Sequential point mutations in an 86-residue minibinder modelled against a lactadherin-like protein

The target is a lactadherin-like protein from Dendronephthya gigantea, possibly one domain of it.

Target sequence: MVNTIPCKAGEKTLGVEDNKKVKDSQLTSSSYWKTSHSAAYGRVFNHSGKWGRGWRAGIDNKNQWIQVDLGEKEVVSGIATQRGRYYQNHDHACLVKTYSVEHSLNGTTFESYKDGGVDKIFDGNSDYKTIVKNVLFPPITARYIRIHPVSWHVNICMRIELYGCY

Starting binder sequence: MKTYEERLEELFEKAKNVKTQKDFDDIMDAFEDFGDFLIKKLGFKEDTAWKAYNKFGNVVHHFLKTGDKSGFKETKEKILEIIRND

In silico complex, binder last:
């Protein structure tokens, strides 16, 4: 029995990139550095900031997350991540190397996305240029998505997009 | 023109008054200006400025969250060492 359900009519972005579709108030985080690195800046292709870009956690540990409230339940089929800060010296670019995912319908009771009974650890970013997309297979029906950094380079920082089904 | 030692001292004195997220935003903006001074006026490496920025930010962020500024003196000495070992 196949345990996968592909998007029947194709896949779309859920609009995290566009603050008219996913408003700044719909992006929250466990912590942040400066206000200009709060969750609202954690959108793919966001270019604000001189000494940083994207969401940066206030503390670099495994208890951090960024959350998207999609406003209503959606079928979520994918996650894309982009490095946060770019700098001339690539050794100081911050990025999330691996992450896990939690999801919720109500915003208070969260479930981990699992593979074979254990939390799925996704490969995120590893270079200065690639936006990395991971497929959620099977997709999730959720309103709230949390991304939990598990490993990172320099600091926890990231920019994200979500994908769903038509 | 103030030396980088004097500028760093002033930043730590101002950091003692950080109580809110806005205060933290402001002091880190000021440290970015100091980092630019190190690089653009004094010719230090970007790596040196970035290491100083992170050490300063971490100890001041800890102070913001806990009220504990006991690490300020040691961190200032470490930042001076970082700059001097450029």

Every structure and every binding effect described here was computed, and none was measured.

The first round tested N54D, in the third helix of the binder, with the starting design as the template. The mutant is predicted to bind worse, so the template was kept. Asn54 had hydrogen-bonded to Arg56 of the target. Asp54 formed a salt bridge with Arg56 and a hydrogen bond to the target's Asn155, which on paper looks like a gain. Elsewhere, however, binder Asp47 lost its hydrogen bond to target His92, and binder His61 lost its packing against target Trp33. Those losses may outweigh the new charge pairing, though the contacts alone do not settle the matter.

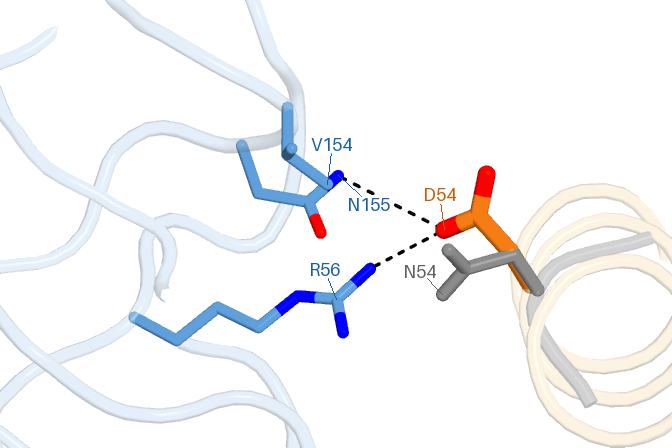
Close-up of N54D, with the old side chain in gray, the new one in orange, and target residues Arg56, Val154 and Asn155 in blue. Dashes in these pictures mark polar contacts in a single prediction; the text goes by what most predictions agree on, which may be fewer bonds.

F24L/E32Q, two mutations in the binder's second helix, came next. The pair is predicted to bind worse, and the template again stood. Phe24 had packed against target residues Trp33 and Lys34, whereas Leu24 made only slight contact with Trp33. Glu32 had held Lys34 through a salt bridge; Gln32 kept a hydrogen bond to Lys34 and the packing on Trp51, but not the charge. A plausible reading is that an aromatic ring and a negative charge were both useful here, but the round cannot divide the blame between them.

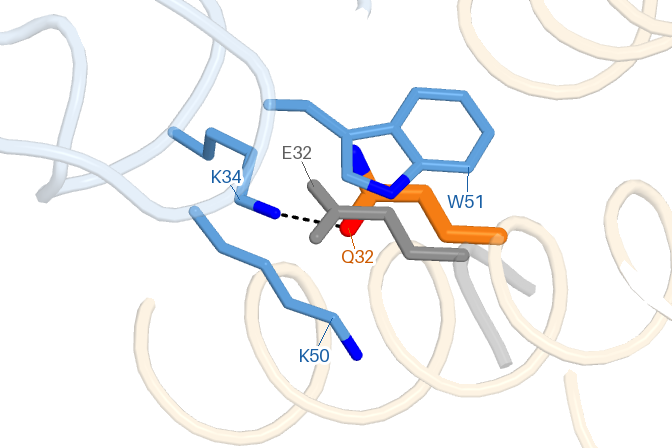
Close-up of E32Q, with target residues Lys34, Lys50 and Trp51.

The next round combined E46S, in the loop before the third helix, with N58Q, within that helix. This double mutant is predicted to bind better and became the template. At position 46 contact shrank: Glu had packed on target Tyr87, while Ser only grazed Asn89. At position 58 it grew, with Gln packing on Trp33 where Asn had merely brushed it and Arg56, perhaps because Gln is the longer side chain. Around them, binder Glu32 moved its packing from Trp51 to Tyr87, Tyr53 gained packing on Tyr86, and Asp36 lost a salt bridge with Lys50. Which mutation helped remains unresolved.

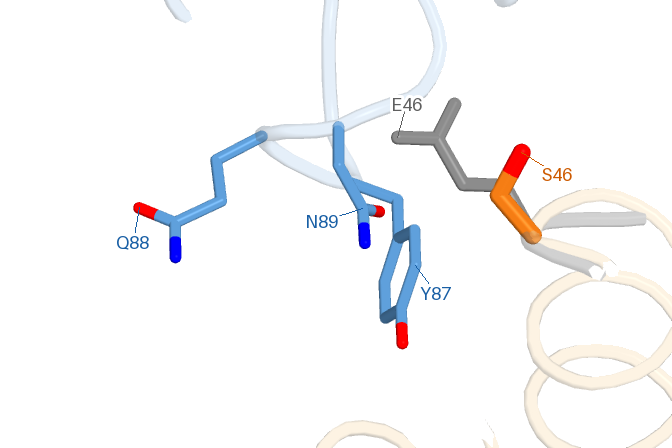
Close-up of E46S, with target residues Tyr87, Gln88 and Asn89.

E32R/G57P then altered the second and third helices together. It is predicted to bind far worse, and the template did not change. In the template, Glu32 formed a salt bridge with target Lys34 and packed on Tyr87, while Gly57 lay lightly against Trp33. The mutant gave no reliable placement on the target, so its own contacts cannot be read. Arg would set a positive charge near the positive Lys34, a likely source of trouble, but the proline introduced alongside it could be equally responsible.

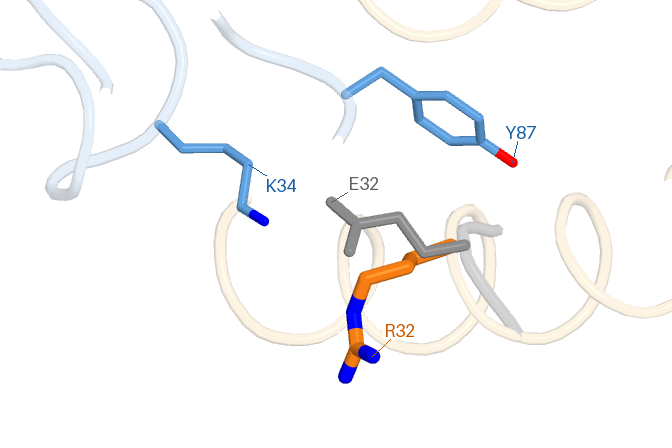
Close-up of E32R laid onto the pose of the earlier design, with target residues Lys34 and Tyr87.

In the following round the mutations were D29P, in the second helix, and N54D, in the third. Predicted binding was far worse, leaving the template as it was. Asp29 had made a salt bridge with Lys34, and Asn54 had hydrogen-bonded to Arg56 and Asn155. No trustworthy bound arrangement emerged for the mutant. Proline cannot form the salt bridge and tends to disrupt the middle of a helix, so D29P is the likelier culprit; N54D alone had cost less, albeit in an earlier template.

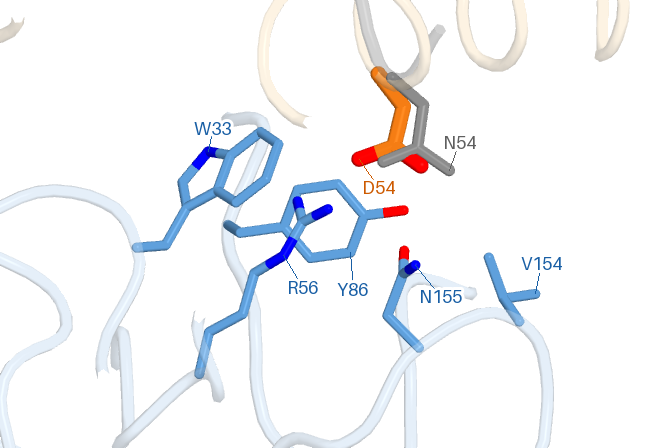
Close-up of N54D laid onto the pose of the earlier design, with target residues Trp33, Arg56, Tyr86, Val154 and Asn155.

D25A was tested by itself, again in the second helix. This single mutant is predicted to bind far worse, and the template was retained. Asp25 had packed on Lys34 and Thr35 and had hydrogen-bonded to Thr35 at both its backbone and its side chain. Alanine's short, nonpolar side chain can make neither hydrogen bond, which probably explains much of the loss. The modelled complex was too uncertain to show what replaced them.

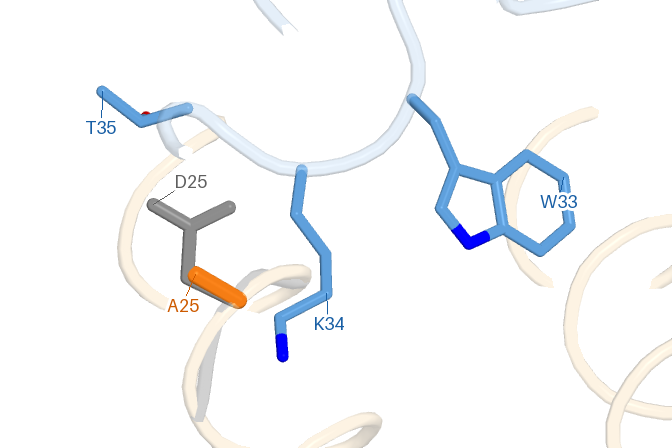
Close-up of D25A laid onto the pose of the earlier design, with target residues Trp33, Lys34 and Thr35.

T3S/H61Y paired a mutation in the binder's N-terminal loop with one in the third helix. The combination is predicted to bind better, and it replaced the template. Residue 3 had no steady contact with the target before or after. His61 had packed on Trp33 and Gly58 and hydrogen-bonded to the backbone of Tyr32 and Gly58; Tyr61 gave up those hydrogen bonds but packed on Trp33, Gly58 and Ile59. The larger aromatic ring may suit this mostly nonpolar patch, although T3S was not tested separately.

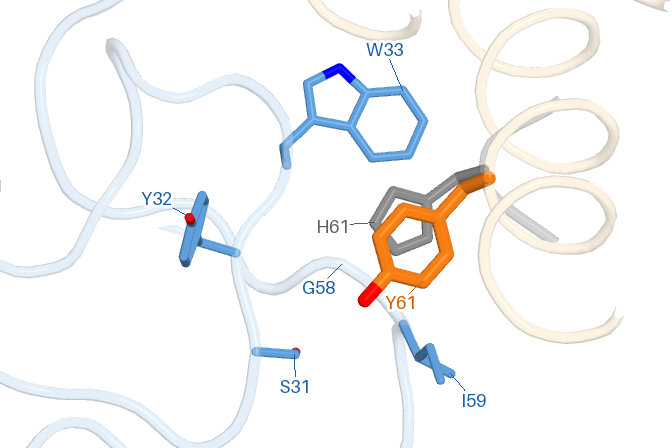
Close-up of H61Y, with target residues Ser31, Tyr32, Trp33, Gly58 and Ile59.

F24I/Y61K changed two binder residues that touch Trp33 from different helices. The result is predicted to bind far worse, so the mutations were not kept. Phe24 had packed on Trp33 and Lys34, and Tyr61 on Trp33, Gly58 and Ile59. Both substitutions remove an aromatic ring from the surroundings of Trp33, which may be why the model could not place the mutant with confidence. The separate costs are unknown.

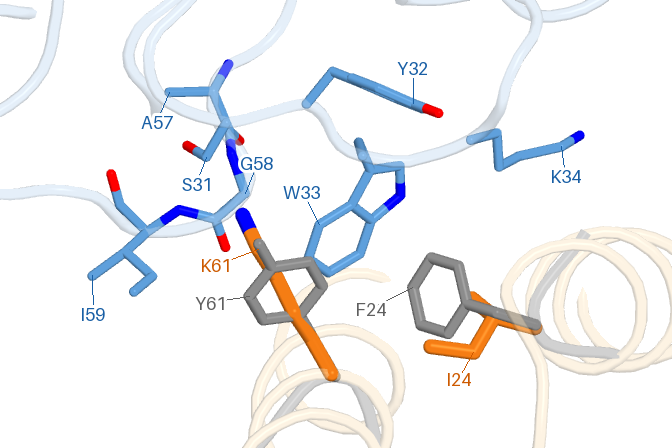
Close-up of F24I and Y61K laid onto the pose of the earlier design, with target residues Tyr32, Trp33, Lys34, Gly58 and Ile59 among those drawn.

F31Y, in the second helix, concerned a residue with no steady contact with the target. Even so, the mutant is predicted to bind far worse, and the template was unchanged. Tyr31 did not reach the target either, but contacts made by other binder residues disappeared: Glu32 with Trp51, the Tyr53 hydrogen bond to Trp33, and Gln58 with Trp33. The effect therefore seems indirect; perhaps Phe31 sits in a snug space inside the binder that has no room for an extra hydroxyl.

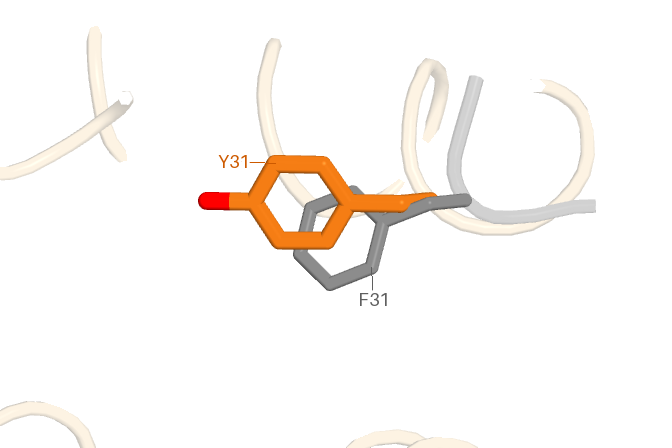
Close-up of F31Y, where no target residue is close enough to be drawn.

Q21A/G57K joined a mutation in the second helix to one in the third. It is predicted to bind far worse, and the earlier residues stayed in the template. Gln21 had packed on Tyr32 and hydrogen-bonded to the backbone of Trp33, while Gly57 had only a light touch on Trp33. Alanine cannot supply that side-chain hydrogen bond, a probable part of the cost, but Lys57 may have contributed too. No dependable pose was available to separate them.

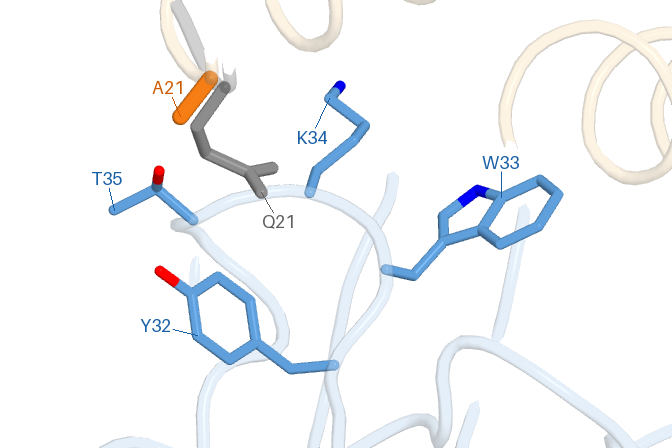
Close-up of Q21A laid onto the pose of the earlier design, with target residues Tyr32, Trp33, Lys34 and Thr35.

S46N returned to the loop before the third helix. Predicted binding was essentially unchanged, and the template kept Ser46. Serine had skimmed Tyr87, Asn89, Asp91 and His92, whereas Asn46 packed on His90. The added contact brought no predicted benefit, which suggests that this spot at the edge of the interface is undemanding.

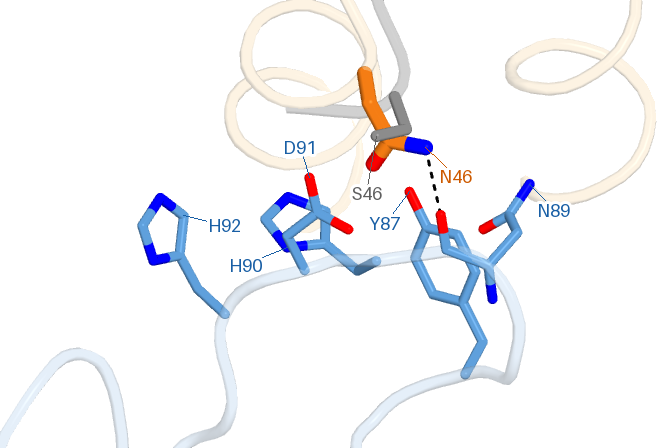
Close-up of S46N, with target residues Tyr87, Asn89, His90, Asp91 and His92.

D47E/N54V altered two positions in the third helix. This version is predicted to bind far worse and was set aside. Residue 47 hardly changed, since Asp and Glu each made only marginal contact with His92. Asn54 lost its hydrogen bond to Arg56 when it became Val, which packed on Tyr86 instead, and Gln58 no longer packed on Trp33. A nonpolar side chain cannot satisfy Arg56 by hydrogen bonding, so N54V looks the more damaging, though the two were never separated.

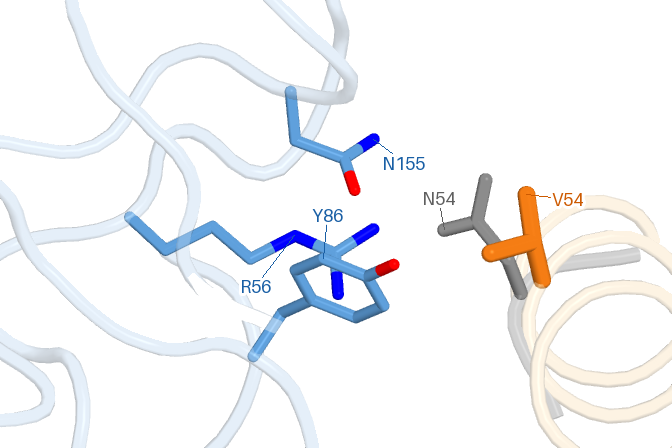
Close-up of N54V, with target residues Arg56, Tyr86 and Asn155.

D25Q/A49V affected the second and third helices. The pair is predicted to bind far worse, and the template remained in place. Gln25 preserved the packing on Lys34 and the hydrogen bond to the backbone of Thr35, but lost the packing on Thr35 and the hydrogen bond to its side chain. It also lacks the negative charge of Asp, which may matter beside Lys34. Ala49 had lightly touched Tyr87; Val49 had no steady contact. Tyr61 also lost its packing on Trp33, and A49V may share the blame.

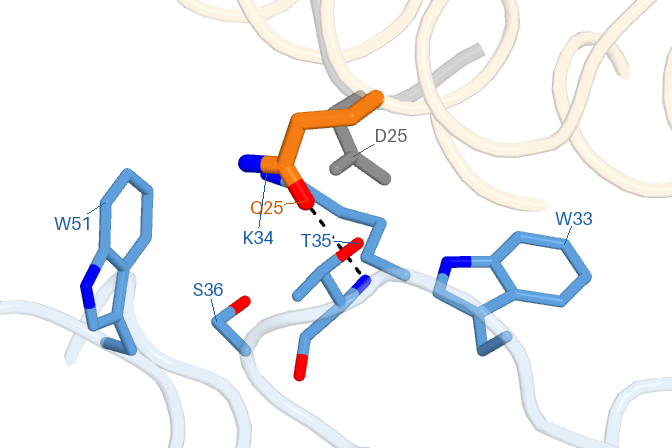
Close-up of D25Q, with target residues Trp33, Lys34, Thr35, Ser36 and Trp51.

F31W/Y61R followed, and it too is predicted to bind far worse, so neither mutation was adopted. Residue 31 again made no steady target contact. Arg61 still packed on Trp33 and gained a hydrogen bond to the backbone of Tyr32, but lost Gly58 and Ile59. The whole pose shifted, and Trp50 lost its packing on Tyr86 and Val154, as did Tyr53 its hydrogen bond to Trp33. Trp31 may simply be too bulky for its surroundings, but Y61R could also have driven the shift.

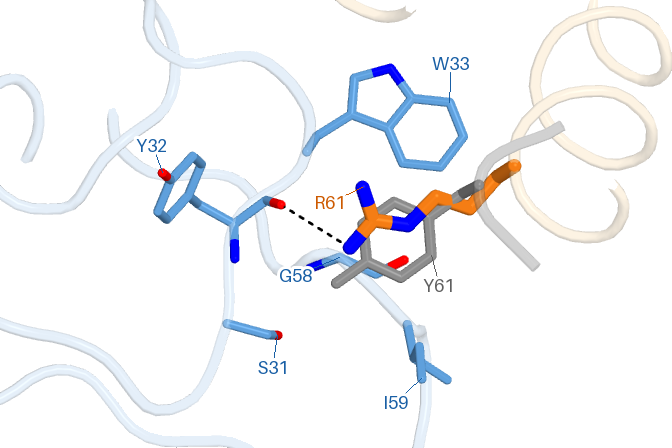
Close-up of Y61R, with target residues Ser31, Tyr32, Trp33, Gly58 and Ile59.

W50P, near the start of the third helix, was tested alone. It is predicted to bind better and was taken into the template. Trp50 had packed on Tyr86, Tyr87 and Val154; Pro50 packed on both tyrosines and on His92, and Asn54 gained packing on Tyr86. Proline is usually tolerated in the first turn of a helix, which may explain why it fits here, but the modest change in contacts does not fully account for the gain.

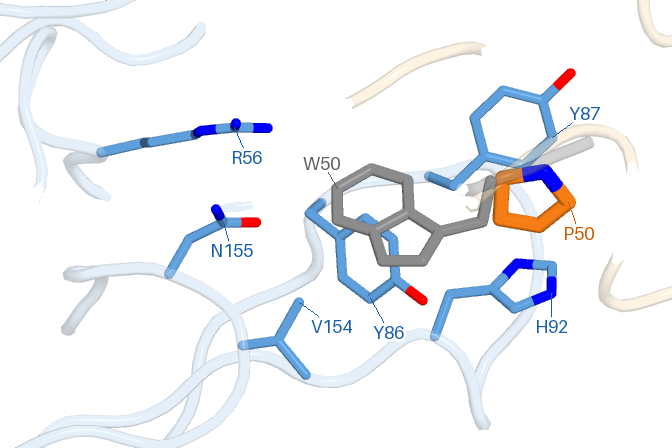
Close-up of W50P, with target residues Arg56, Tyr86, Tyr87, His92, Val154 and Asn155.

The last template is the best design overall, carrying T3S, E46S, W50P, N58Q and H61Y, and it is predicted to bind far better than the starting design.

Final binder sequence: MKSYEERLEELFEKAKNVKTQKDFDDIMDAFEDFGDFLIKKLGFKSDTAPKAYNKFGQVVYHFLKTGDKSGFKETKEKILEIIRND

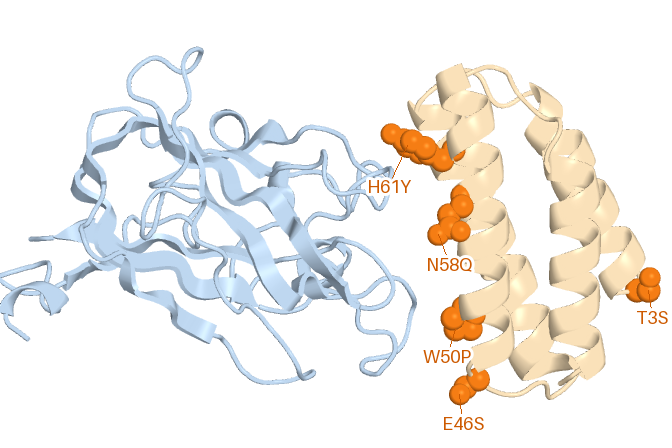
The whole final complex, with the target in pale blue, the binder in pale orange, and the side chains that differ from the start as orange spheres.

Taken together, the predictions favor a binder that surrounds target Trp33 and Lys34. Near Trp33, they favor aromatic side chains at binder positions 24 and 61 and a glutamine at 58; every replacement of Phe24 or Tyr61 came with a predicted loss, always alongside another mutation. Gln21, which reaches the Trp33 backbone, is best kept, with the same reservation. For Lys34, acidic residues at 25, 29 and 32 are favored. The evidence is firmest for Asp25, where alanine alone was predicted to be very costly, and its hydrogen bonds to Thr35 add to its role. At position 54, a neutral, polar asparagine facing Arg56 is preferred over aspartate, and probably over valine. Pro50 suits the surface formed by Tyr86, Tyr87 and His92, while position 46 accepts serine or asparagine equally well.

The predictions advise against a positive charge at 32, proline at 29, and either proline or lysine at 57, although each was tested only in combination. Proline is not excluded everywhere, as position 50 shows. Phe31 should also be left alone: it does not touch the target, yet tyrosine there was predicted to weaken binding greatly, a reminder that residues outside the interface can help hold it in shape.